Student: The target is a glyoxalase/fosfomycin resistance/dioxygenase domain-containing protein from Actinomycetes, possibly just one domain of it.

Target sequence: MTVQLRAYLNFPGTTREALETYRDIFGGELILSTFGEFHAVPEGHEAAGKIMHAELTTEHFVLNAADAIPDMHPVTIGDNVNLALMGTGEEDLAALTAIFDRLAEGGEVEMPLQKQIWGDVYGAVVDRFAMHWMINVGGVGGDRGDAAGEEQAAPVADPTR

The starting design, a 74-residue minibinder: MSKREELFEELRKHAERNRDKDPDKLALAGEIYVKYVAREKYPDVPKSELQEVLLIVNREFQELLREWKEAARQ

Backbone model:
């Protein structure tokens, strides 16, 4: 059996910029195909230069994406799905902290990336393309005093359970 | 010729035109293309009826693409 689960992202015309940004953040190979090169839309259609199919292959995952075509299948931005990056240990913590900060540029931090009462480092951000991300790093050392004096009143939902 | 048969023939022609391109994208490109053809050919048919026809056409198209892949492997 060769079944795979993949995140297939739909953007309102911003797929090229989004996936180029993700390639800069995560590394990897990005392949883009336009609607026009496959003659998928009528000649001269405004979507001809938009992305029919994108694939970003990183060391750790594959993302697919496409642009919605407003007059055929517009996209509605929702908030009930998140992409989660899961790591362990100090090396992953350092890498995922840098990634979190990059995803937050021009976006909205929903939960600062910081140690939680259950022991993991966790954060959540909506990036400038409206993608919802969670980061969770387990297996990190104890409190090193870098929590900046912030205290958690109660744990939020534990995404690792 | 029925709507289903006419749309499938248009889809087959489109796939043949793109046969030198990445085969993994032919199904996606064809599904988009045939929606535009259906809207142009049948502007007075309700969207729900066209959607039902297109589901059948696209299923048949995926079978054609599977046959093309199998034939290419020998």
């Amino acid at each position: 059996m060769t079944v795979q689960l993949r995140a297939y992202l739909n953007f309102p015309g911003t797929t090229r910029e989004a996936l180029e940004t993700y390639r800069d953040i995560f590394g990897g190979e990005l392949i883009l195909s336009t609607f026009g090169e496959f003659h998928a839309v009528p000649e001269g259609h405004e979507a001809a230069g938009k992305i029919m199919h994108a694939e970003l292959t990183t060391e750790h995952f594959v993302l697919n994406a496409a642009d919605a075509i407003p007059d055929m299948h517009p996209v509605t931005i929702g908030d009930n799905v998140n992409l989660a990056l899961m790591g362990t240990g100090e090396e992953d913590l350092a890498a995922l902290t840098a990634i979190f900060d990059r995803l937050a540029e021009g976006g909205e931090v929903e939960m600062p990336l910081q140690k939680q009462i259950w022991g993991d480092v966790y954060g959540a951000v909506v990036d400038r393309f409206a993608m919802h991300w969670m980061i969770n790093v387990g297996g990190v050392g104890g409190d090193r005093g870098d929590a900046a004096g912030e205290e958690q009143a109660a744990p939020v939902a534990d995404p690792t359970r | 010729m029925s709507k289903r048969e006419e749309l499938f023939e248009e889809l087959r022609k489109h796939a043949e035109r793109n046969r030198d391109k990445d085969p993994d994208k032919l199904a996606l490109a064809g599904e988009i293309y045939v929606k535009y053809v259906a809207r142009e050919k049948y502007p007075d048919v309700p969207k729900s009826e066209l959607q039902e026809v297109l589901l059948i056409v696209n299923r048949e198209f995926q079978e054609l693409l599977r046959e093309w892949k199998e034939a290419a492997r020998q």

What does the site look like?

Tutor: It centres on the target's F35 to H45 stretch, with M52, H53, D71 and M72 nearby. The binder's first helix hydrogen-bonds to exposed backbone, while its second supplies most of the nonpolar contact. Every structure and binding verdict here is computed rather than measured.

Student: Each candidate edits the parent, the best binder so far. Is K21R with L28W and A29T a gain, a loss or neutral?

Tutor: A large predicted loss. Binder K21 lies against target E37 and F38, and binder L28 and A29 against target M52. The candidate cannot be placed reliably. Crowding is plausible, but no single edit can be blamed.

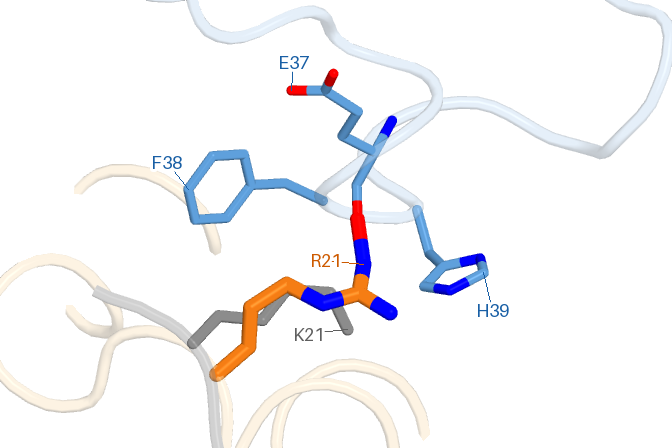
K21R beside target E37, F38 and H39, with the old side chain gray, the new one orange and target residues blue. Throughout, dashed lines are the polar contacts of just the one model drawn; the text follows the consensus of the predictions, so the two can differ.

Student: Does A29T with I32V bind less well than the parent?

Tutor: Yes, far less well in the prediction. Binder A29 and I32 cover a nonpolar patch of target F35, F38, A40 and M52. No dependable complex emerges; enlarging one side chain and shortening the other may spoil the fit.

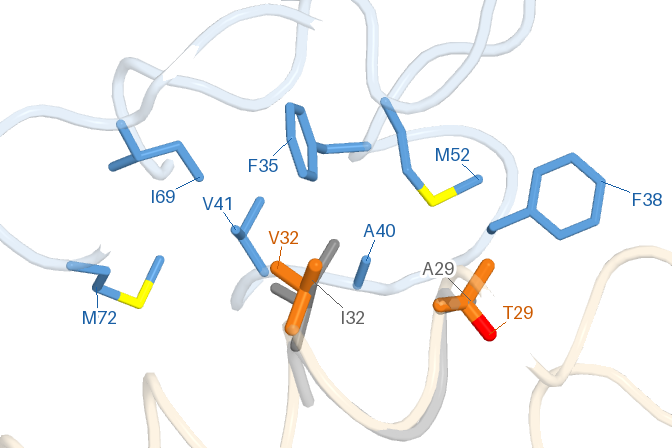
I32V and A29T near target F35, F38, A40 and M52.

Student: Any binding benefit from D22A and K35F?

Tutor: None, they are a predicted liability. Binder position 22 only grazes target F38 either way. The new phenylalanine keeps lysine's contact with target M72 and adds D71, while binder Y36 loses M72 and leans on D71, perhaps a poor trade.

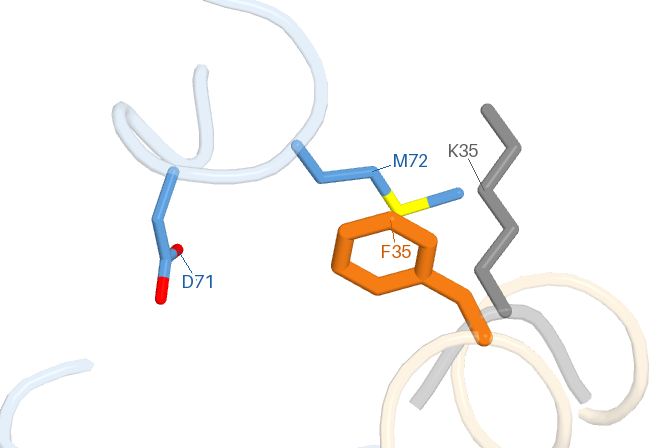
K35F beside target D71 and M72.

Student: Do H14F, I32A and R39I improve recognition of the target?

Tutor: No, predicted recognition worsens. Binder H14 hydrogen-bonds to target backbone at F38 and H39, and binder R39 at D71. Their replacements lack side-chain donors, and alanine offers less nonpolar surface than isoleucine. That explanation is inference, since the candidate's placement is uncertain.

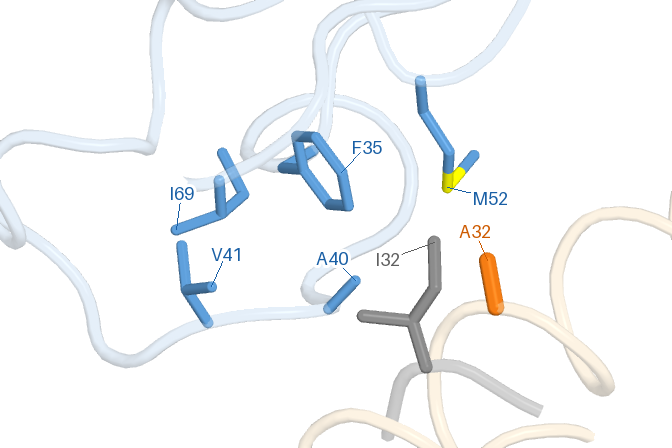
I32A near target F35, A40 and M52.

Student: How would you label L28M with Y36K: gain, loss or neutral?

Tutor: A large computed loss. Binder L28 touches target M52, and the binder's Y36 ring rests among target V41, P42, H45 and M72. Charged, flexible lysine probably suits that surface poorly, though there is no trustworthy structure to show it.

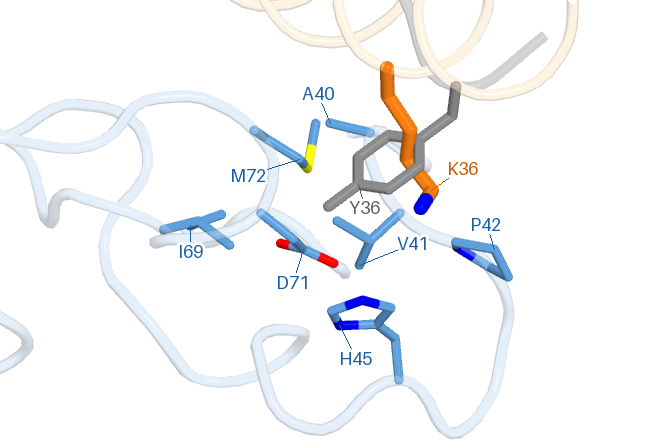
Y36K among target V41, P42, H45 and M72.

Student: Does the candidate with K25L, Y33L and Y36F bind less well?

Tutor: No, it is predicted to bind better and becomes the parent. Binder F36 gives up tyrosine's hydrogen bonds to target H45 and D71 but reaches I69. Binder L25 keeps target F38 and H53, dropping S33 and M52. Binder L33 retains the main-chain bond to target A40, and binder K21 gains a bond to target E37's backbone. Nonpolar side chains may suit these surfaces better, but the credit is shared.

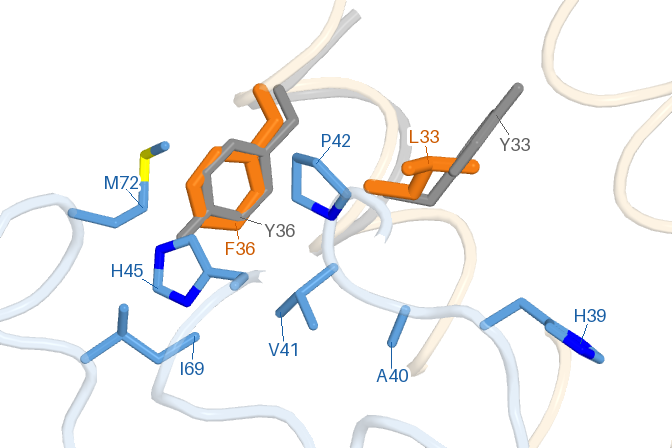
Y36F and Y33L near target A40, V41, P42, H45 and I69.

Student: Is there any benefit from M1Q and K35E?

Tutor: Yes, a predicted benefit, and both carry forward. Binder E35 stays against target M72, as lysine does, and adds a hydrogen bond to target H73. That is the likelier cause, since binder position 1 makes no lasting contact.

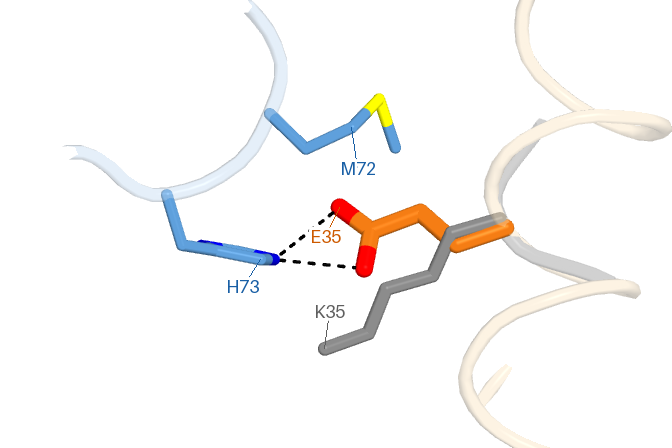
K35E beside target M72 and H73.

Student: Do L25Q, L26W, A29I and F36H confer improved recognition?

Tutor: No, modelled recognition worsens sharply. Binder L25, A29 and, marginally, L26 meet target F38, while binder F36 sits by target V41 and I69. The binding geometry is unresolved, but added bulk near F38 and polarity on nonpolar surfaces could both hurt.

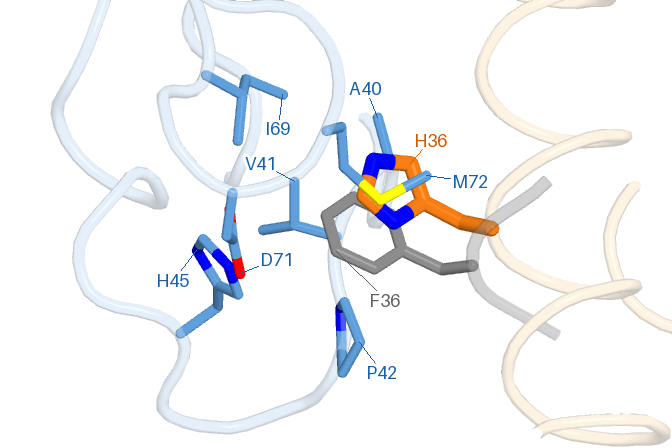
F36H, laid onto the parent's pose, near target V41, P42, H45 and I69.

Student: Gain, loss or neutral for H14N, R19K, L28Q and L64W?

Tutor: A predicted gain, making this the parent. Binder Q28 keeps leucine's contact with target M52 and adds a hydrogen bond to its backbone, plausibly the useful change. Binder N14 preserves histidine's bonds to the backbone of target F38 and H39, and binder L25 now touches target M52. Binder positions 19 and 64 remain outside the interface.

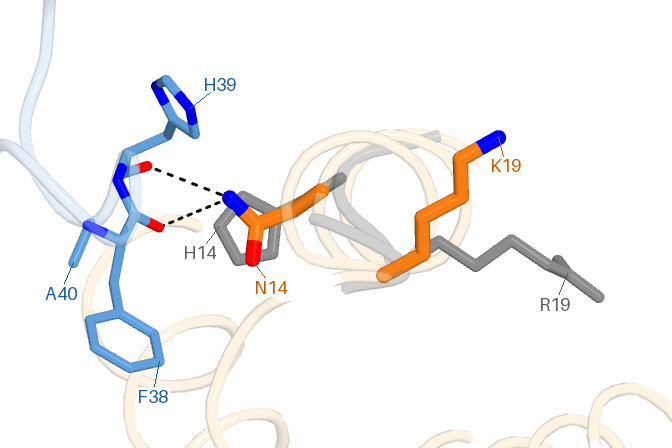
H14N and R19K, with target F38, H39 and A40.

Student: Do Q28L, F36Y and R39E leave it binding less well?

Tutor: Yes, less well by prediction. Binder L28 loses the bond to target M52's backbone, and binder E39 loses arginine's contact with target M72. Binder Y36 regains a hydrogen bond to target H45 but leaves I69, so that bond apparently cannot offset the rest.

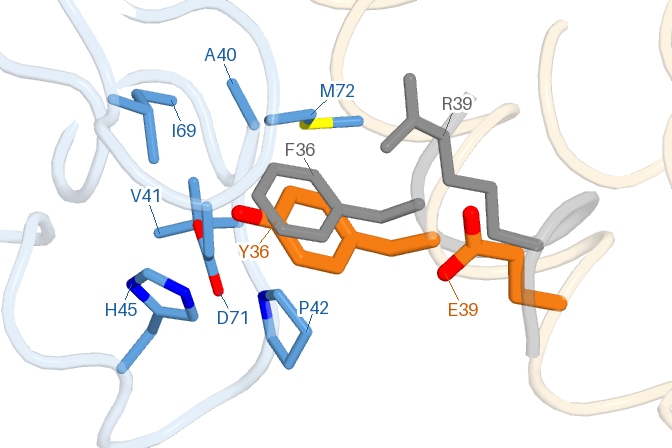
F36Y and R39E near target H45, I69, D71 and M72.

Student: Any benefit from R17K, S48A and I56P?

Tutor: No predicted benefit or harm, so the parent stays. Binder K17 still touches target H39 without arginine's hydrogen bond, and binder L33 picks up target V41. The other edits lie in the third helix, off the interface. Proline usually strains a helix, yet no net cost shows here.

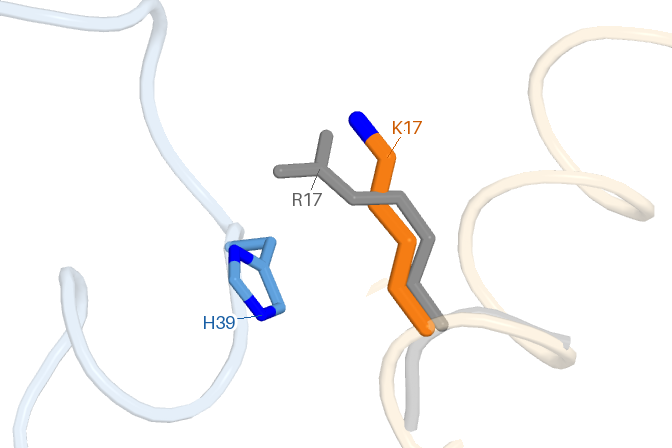
R17K beside target H39.

Student: Is recognition improved by N14R, N18I, L25F and F36I?

Tutor: No, it is predicted to be far worse. Binder N14 and N18 hydrogen-bond to target backbone around F38, and binder L25 and F36 provide nonpolar contact. With no credible complex, I can only infer that losing the amides and reshaping those contacts disrupts the fit.

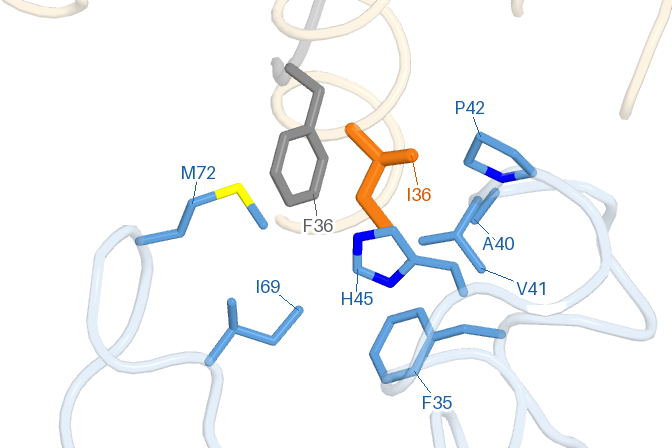
F36I among target V41, P42, H45, I69 and M72.

Student: Which label fits R17K with D44G?

Tutor: A large predicted loss. Binder R17 bonds to target H39, binder D44 has no stable contact, and the candidate's position is uncertain. Since R17K also appears in the neutral candidate, contacts don't explain this. Glycine may loosen the binder's loop.

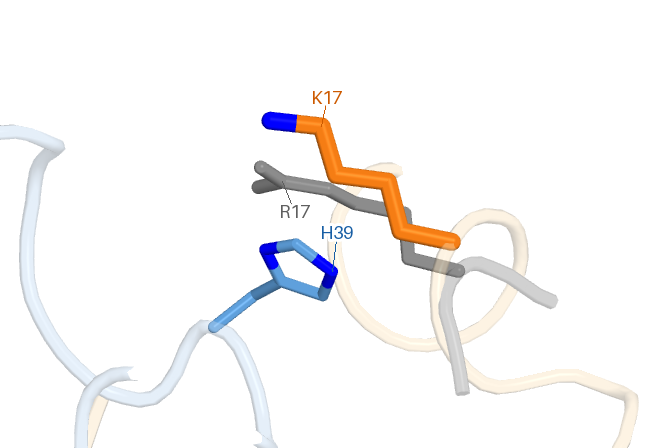
R17K next to target H39.

Student: Does R17E with Q28I bind less well than the parent?

Tutor: Yes, weaker binding is expected. Binder E17 still touches target H39, and binder I28 touches target M52 and H53, but both positions lose their hydrogen bonds. Extra nonpolar contact seems a poor substitute.

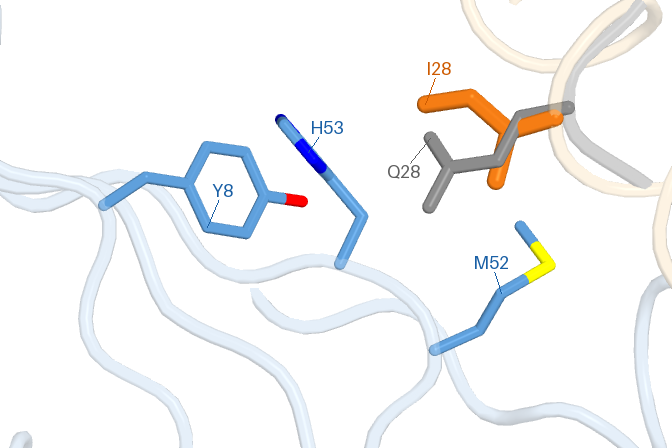
Q28I near target Y8, M52 and H53.

Student: Any binding benefit from Q28W, L33T, E35H and R39I?

Tutor: None, they are a major predicted liability. Binder W28 reaches target M72 and H73 but forfeits the bond to M52's backbone. Binder H35 loses target H73, and binder positions 36 and 39 lose target M72. A new bond from binder T33 to target H39's backbone apparently cannot compensate.

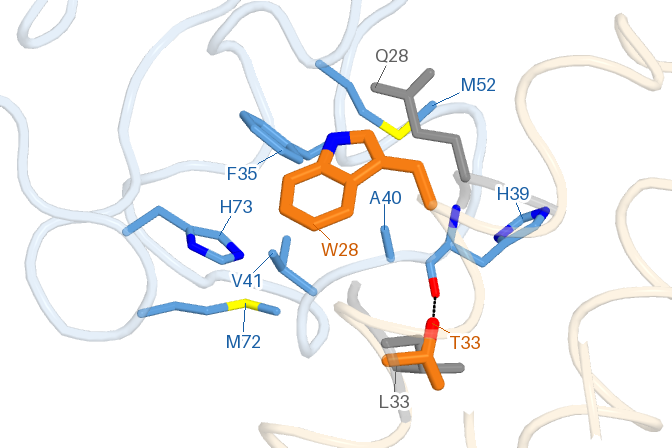
Q28W and L33T near target H39, A40, M52, M72 and H73.

Student: Do L25M, Q28W, L33I and R39K improve recognition?

Tutor: No, computed recognition falls steeply. Binder positions 25 and 28 both leave target M52, the tryptophan meeting target Y8 instead. Binder I33 loses the main-chain bond to target A40, and binder K39 only brushes target D71 and M72. Tryptophan's bulk may be displacing the helix.

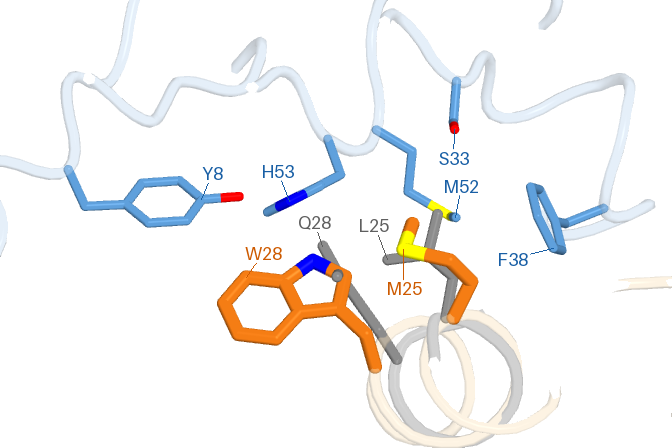
L25M and Q28W near target Y8, F38, M52 and H53.

Student: Are K21A, L25V, E35L and F36H a gain, a loss or neutral?

Tutor: A large predicted loss. The edits remove the side chains that bond to target H73 and E37's backbone, shorten one beside target F38, and make the binder's ring at 36 more polar. Any could matter, as no reliable bound arrangement emerges.

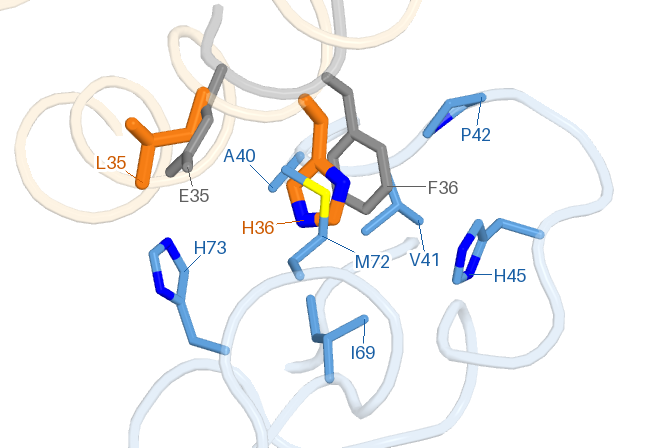
F36H and E35L, laid onto the parent's pose, near target V41, H45, M72 and H73.

Student: Which design is best overall?

Tutor: The one carrying M1Q, H14N, R19K, K25L, L28Q, Y33L, K35E, Y36F and L64W. It is predicted to bind far better than the start, with a confidently modelled interface.

Its sequence: QSKREELFEELRKNAERNKDKDPDLLAQAGEILVEFVAREKYPDVPKSELQEVLLIVNREFQEWLREWKEAARQ

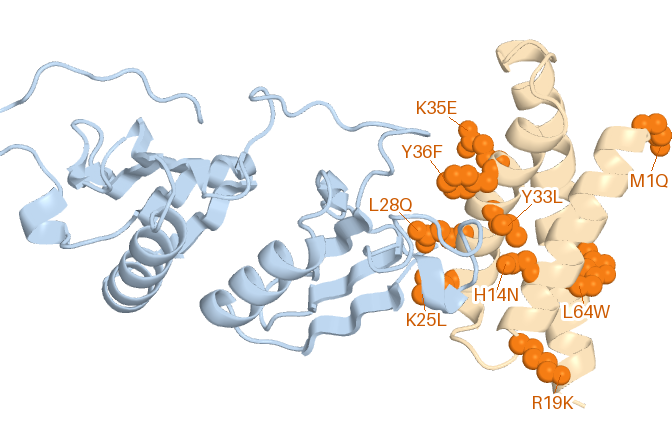
The whole final complex, with the target pale blue, the binder pale orange and side chains that differ from the start as orange spheres.

Student: So what does this target want from a binder?

Tutor: The predictions favor a closely fitted nonpolar face on the binder's second helix: L25 and a small A29 against target F38 and M52, I32 against target F35, A40 and M52, and F36 among target V41, P42, H45, I69 and M72. Binder L33 adds a main-chain bond to target A40.

Around that face, they favor polar side chains that reach target backbone: binder N14, N18 and K21 along target E37 to H39, and binder Q28 at target M52. Binder E35 pairs with target H73 and binder R39 rests against target M72, while binder R17's bond to target H39 looks more dispensable.

They disfavor candidates that enlarge binder position 29, shrink 32, put tryptophan at 28, replace arginine at 39, put lysine, histidine or isoleucine at 36, or introduce glycine at 44. Every candidate combines edits, so each of these preferences is an inference.